# Nanobody design against an archaeal K Homology domain-containing protein

Target sequence: MRVERINIPKERIAPAIGAGGEVRERIEGETGVELDFDSETGLVMIKGKEENPVGLMTARDVIKAIGRGFSPEKAFGLFNEEIYLDAIDITRYSGKSKKAKTRLKGRVIGRDGKTRRLIEEYTDTSLSIYGKTVACIGFPEKVQVVREAVHMLLDGAPHSAVYNFLEEKKEEAEKPLELWK

Starting nanobody (VHH): QVQLVESGGGSVQAGGSLRLSCAASGSTSSIILVGWFRQAPGKEREGVAALYVRDGKTYYANSVKGRFTVSLDNAKNTVYLQMNSLKPEDTALYYCAAKAVIRLSNGSFEEIQYWGQGTQVTVSA

The site on this K Homology domain-containing protein took in strand residues Tyr84 and Asp86, loop residues Glu81, Glu82 and Phe139, and a helical patch from Pro140 to Arg147. It continued along a helical stretch from Ala173 to Leu179, ending at Trp180 and Lys181. Numbering is sequential along each chain, with no antibody scheme applied.

However plausible they look, all structures and binding effects here were computed, not measured. Each round applied one or more swaps to the incumbent, the best design up to that point.

## Around the target's Pro176

Round 1 tried Y52L in CDR2, which lost to the incumbent on predicted affinity. The binder's Tyr52 had hydrogen-bonded to the backbone of target Ala173 and rested against Ala173 and Pro176. Leucine held no steady contact, and the binder's Tyr59 also lost its hydrogen bond to target Glu174. Tyrosine's reach and hydroxyl probably both mattered.

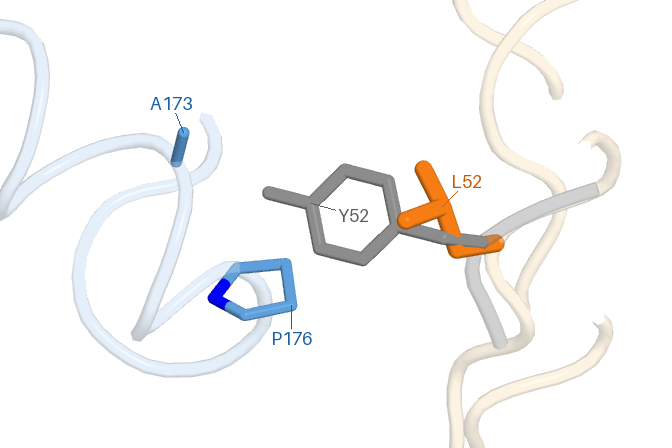
Y52L near target Ala173 and Pro176, with the old side chain in gray, the new one in orange and target residues in blue. The close-ups each come from a single predicted structure, whose polar contacts are dashed; the text counts only contacts that most of the models share.

In round 2, A50E in CDR2 was predicted to reduce affinity sharply. The binder's Ala50 had sat against target Pro176 and Leu177, whereas the variant had no reliable pose. A larger, charged side chain probably could not fit this snug, nonpolar spot.

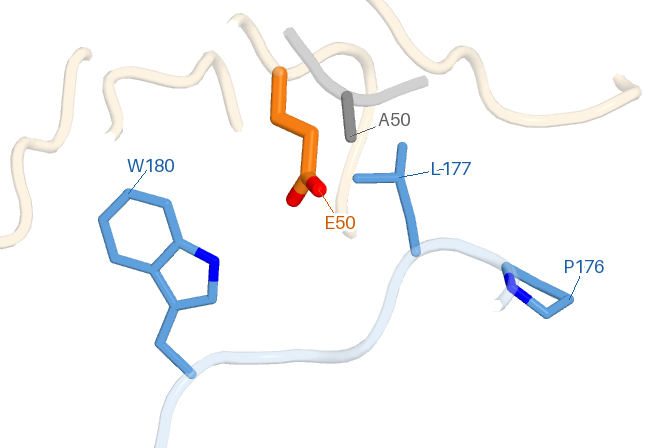
A50E with target Pro176, Leu177 and Trp180.

Under L33A+R103K in round 3, computed affinity moved far downward. The binder's Leu33 in CDR1 had touched target Pro176 and Trp180. Its Arg103 in CDR3 had lain against target Tyr84, hydrogen-bonded to the Leu85 backbone and formed a salt bridge with Asp86. The variant could not be docked with confidence. Lost hydrophobic bulk or lysine's more limited hydrogen bonding could have been responsible, but neither swap was tried alone.

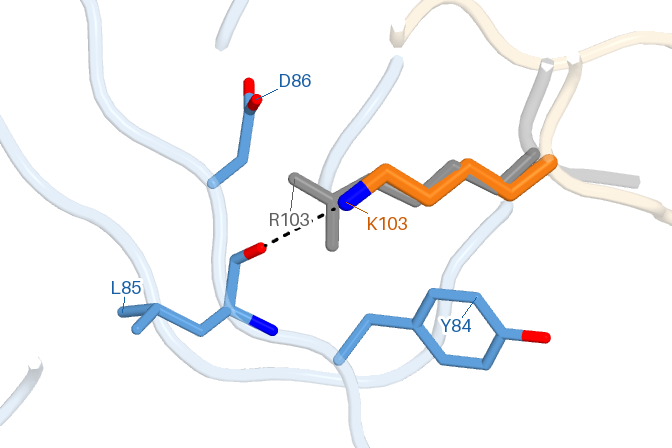
R103K with target Tyr84, Leu85 and Asp86.

## CDR3 and the target's Gln144 and Tyr84

Round 4's E111D appeared beneficial to predicted binding and joined the incumbent. The binder's Glu111 had lacked a stable partner, but aspartate hydrogen-bonded to target Gln144, perhaps because the shorter chain placed the carboxylate better. Elsewhere, the binder's Lys99 gained contact with target Leu179, while its Tyr52 stopped packing against target Ala173.

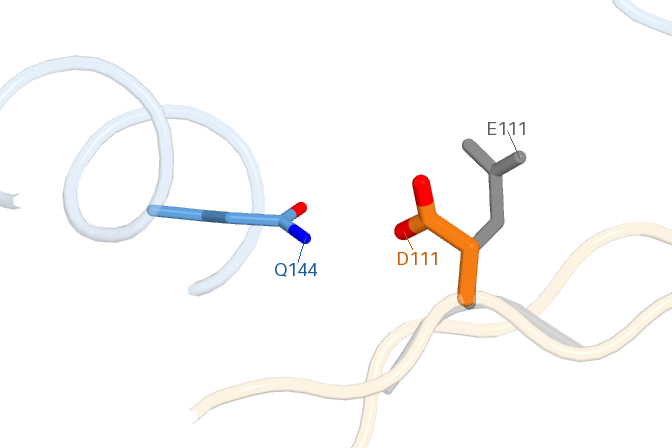
E111D with target Gln144.

The modelled effect of R103Y in round 5 was positive, and it too was carried forward. The binder's Arg103, by then without its salt bridge, had touched target Tyr84 and bonded to the Leu85 backbone. Tyrosine lay against Tyr84 and Asp86 and hydrogen-bonded to Asp86. New hydrogen bonds also joined the binder's Gly107 backbone to target Arg147 and its Gln113 to target Trp180, although Lys99 and Gln113 of the binder lost some packing. The gain may have reflected this wider CDR3 adjustment.

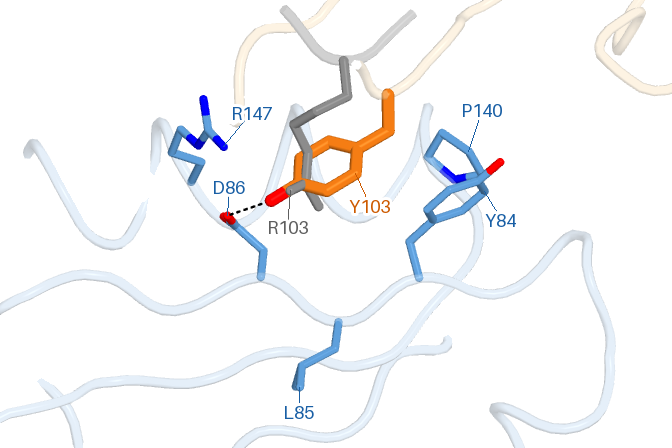
R103Y with target Tyr84, Leu85, Asp86, Pro140 and Arg147.

## CDR2 and CDR3 across the site

In round 6, T58R in CDR2 roughly tied with the incumbent on predicted affinity and was not kept. Neither threonine nor arginine engaged the target steadily, so the added charge apparently found no partner. The binder's Lys99 and Gln113 rearranged their contacts at target Leu179 and Trp180, to no evident benefit.

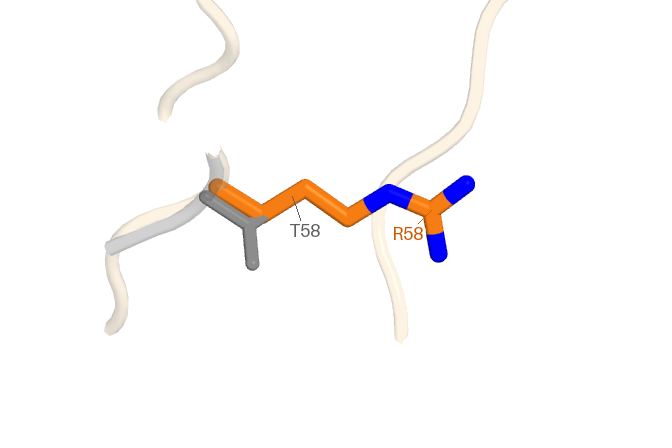
T58R, with no target residue close enough to be drawn.

Round 7 combined R54S+Q113I and was predicted to reduce affinity greatly. The binder's Arg54 in CDR2 had formed salt bridges with target Glu82 and Glu141 while leaning on Phe139. Its Gln113 in CDR3 had hydrogen-bonded to target Trp180 and the Lys181 backbone. No trustworthy pose emerged. Serine lacks the charge and isoleucine the polar side chain for those interactions, but this round could not separate their effects.

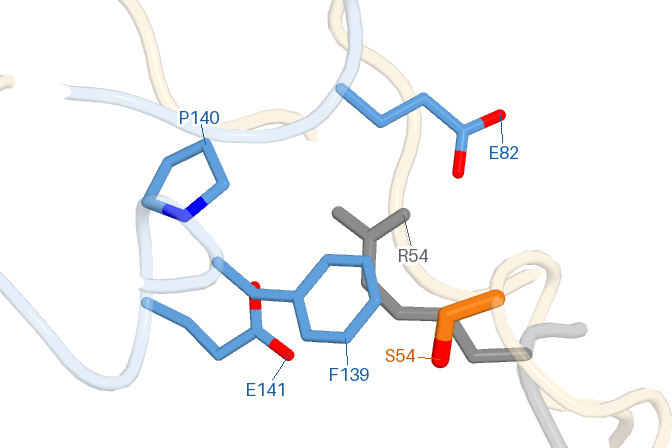
R54S with target Glu82, Phe139, Pro140 and Glu141.

Under G107D in round 8, modelled affinity moved downward. The backbone hydrogen bond from this CDR3 position to target Arg147 survived, but the new carboxylate sat close to target Asp86. Repulsion between the two acids was the likely cost.

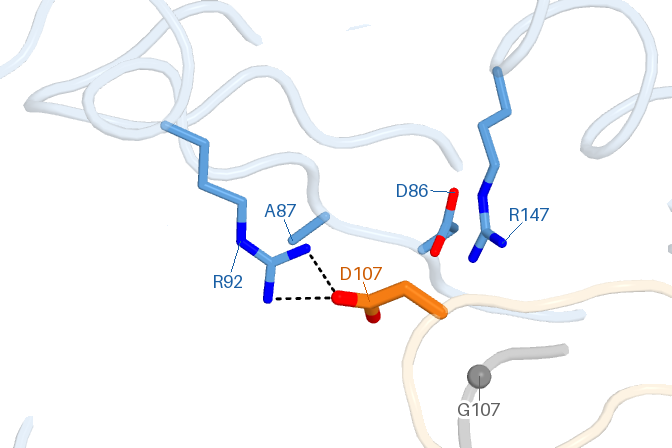
G107D with target Asp86, Ala87, Arg92 and Arg147.

Round 9's CDR3 pair, K99D+V101H, appeared severely detrimental to predicted binding. The binder's Lys99 had lain against target Trp180, and its Val101 against target Pro140 and Glu141. The variant had no dependable pose. Aspartate lacks lysine's long hydrocarbon stem, and histidine might have crowded the valine's place, so either or both could have been responsible.

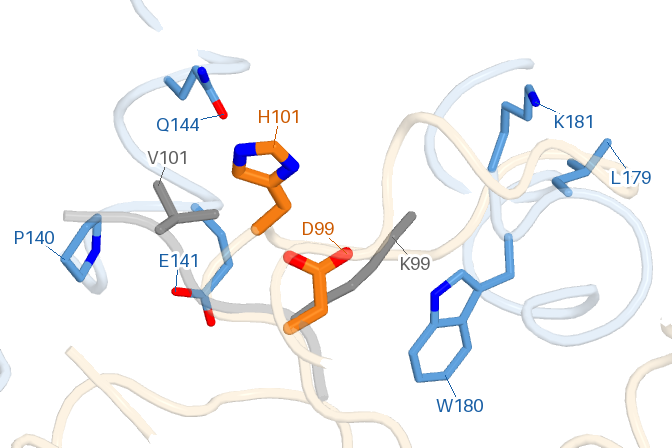
K99D+V101H laid onto the earlier design's pose, with target Pro140, Glu141, Leu179 and Trp180.

The computed effect of R54M in round 10 was strongly negative. In place of the binder's Arg54 bridging target Glu82 and Glu141 beside Phe139, there was no convincing pose at all. Methionine is long and flexible but uncharged, which suggested that nonpolar contact could not replace the salt bridges.

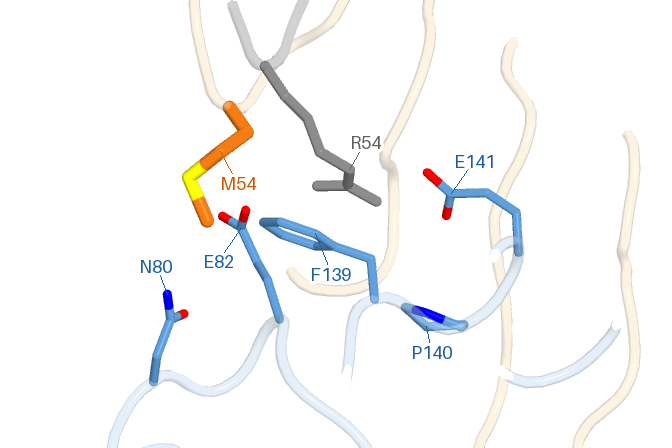
R54M with target Glu82, Phe139 and Glu141.

## CDR1 and the edge of CDR2

In round 11, S30N+I32Y in CDR1 beat the incumbent on predicted affinity, and both swaps were kept. The binder's Ser30 had had no regular partner, whereas asparagine reached target Tyr84 with a hydrogen bond. Tyrosine at 32 rested against target Glu141, as isoleucine had.

The binder's Phe37 also gained contact with target Leu177, and its Lys99 with target Leu179. Its Tyr103 lost packing against target Asp86, and its Gln113 lost the bond to target Trp180. The new bond and broader packing plausibly helped, but neither swap could be credited alone.

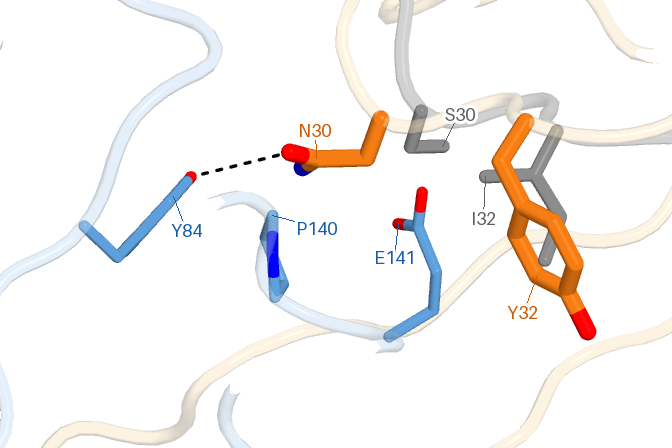
S30N+I32Y with target Tyr84, Pro140 and Glu141.

Round 12's K57R in CDR2 was predicted to leave affinity about the same and was not adopted. The binder's Lys57 had paired with target Glu174 in the starting design but no longer did so. Arginine restored the salt bridge, whose value may have been offset by the cost of shedding water.

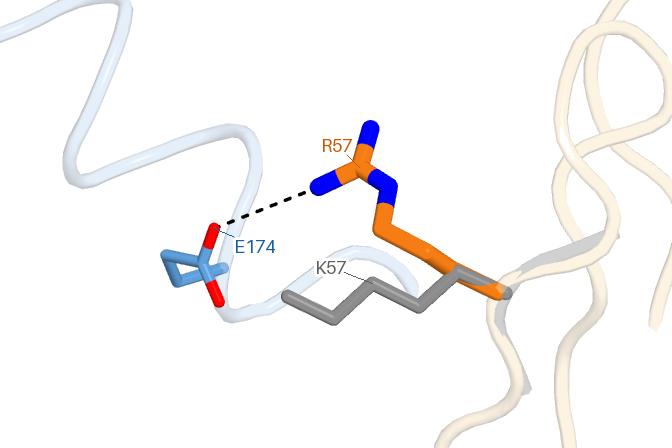
K57R with target Glu174.

## Facing the target's Tyr84 and Phe139

Under Y103R in round 13, computed affinity hardly moved, and the incumbent stood. The binder's Tyr103 by then touched only target Tyr84. Arginine kept that contact and regained the Leu85 backbone bond and Asp86 salt bridge. The binder's Val101 and Phe109 added packing, but its Gly107 and Asp111 lost their bonds to target Arg147 and Gln144. These changes may have cancelled out, and tyrosine's earlier advantage seemed to depend on the surrounding design.

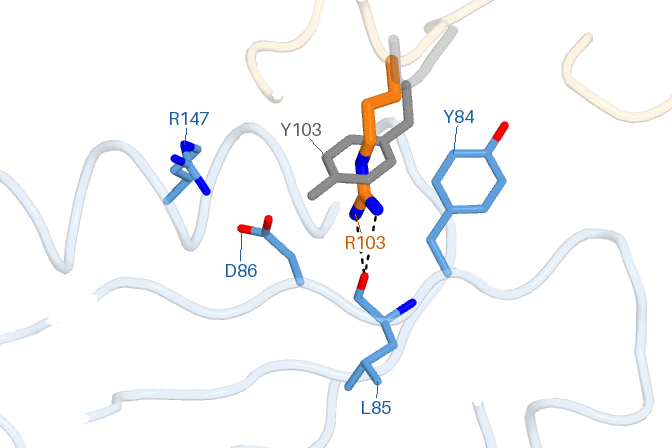
Y103R with target Tyr84, Leu85, Asp86 and Arg147.

In round 14, Y103F appeared inconsequential for predicted binding, so tyrosine stayed. Phenylalanine retained the contact with target Tyr84 and added Pro140 and Val143. The hydroxyl therefore seemed dispensable in this design, and the extra packing brought no clear gain.

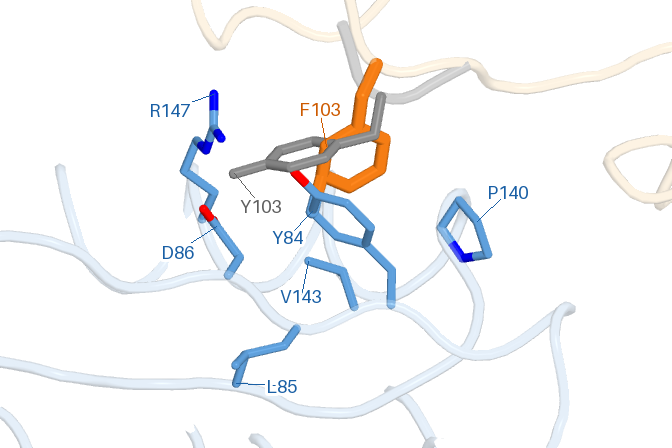
Y103F with target Tyr84, Pro140 and Val143.

The predicted effect of R54S alone in round 15 was strongly negative. Serine still touched target Phe139, but the salt bridges to Glu82 and Glu141 were gone. The binder's Asp111 also lost its bond to target Gln144, while its Tyr103 gained contact with target Val143. As with methionine, the missing charge was the likeliest cause. This swap could have accounted for round 7 by itself, leaving the effect of Q113I unknown.

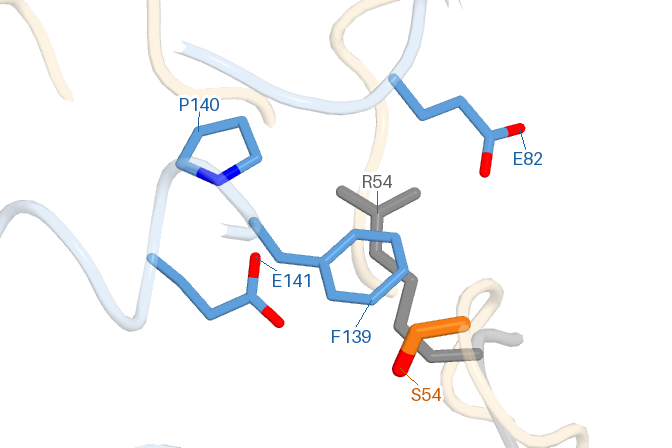
R54S with target Glu82, Phe139 and Glu141.

## The resulting design

The best design carried S30N+I32Y+R103Y+E111D. It had a confidently modelled interface and was predicted to bind far better than the starting nanobody.

Final sequence: QVQLVESGGGSVQAGGSLRLSCAASGSTSNIYLVGWFRQAPGKEREGVAALYVRDGKTYYANSVKGRFTVSLDNAKNTVYLQMNSLKPEDTALYYCAAKAVIYLSNGSFEDIQYWGQGTQVTVSA

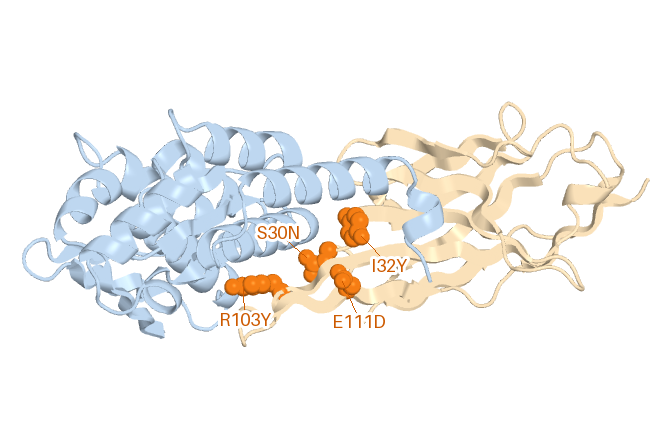
The final complex, with the target in pale blue, the binder in pale orange and side chains that differ from the start as orange spheres.

## What the target wanted

The predictions most clearly favored arginine at binder position 54, between target Glu82 and Glu141. Around target Pro176, they favored a small nonpolar residue at binder position 50 and tyrosine at 52. The binder's Leu33, Phe37, Ala97, Lys99, Gln113 and Trp115 surrounded target Trp180, and its Val101 and Phe109 covered the target's 140–147 patch. These positions were changed only in pairs or not at all, so their individual importance remained uncertain.

The modelled gains favored a short acid at binder position 111 facing target Gln144, and Asn30 together with Tyr32 in CDR1. Binder position 103 accepted tyrosine, phenylalanine or arginine against target Tyr84, while arginine at 57 or 58 added nothing evident. The predictions argued against neutral replacements at binder position 54, leucine at 52, glutamate at 50 and an acid at 107 beside target Asp86, as well as the pairs L33A+R103K and K99D+V101H.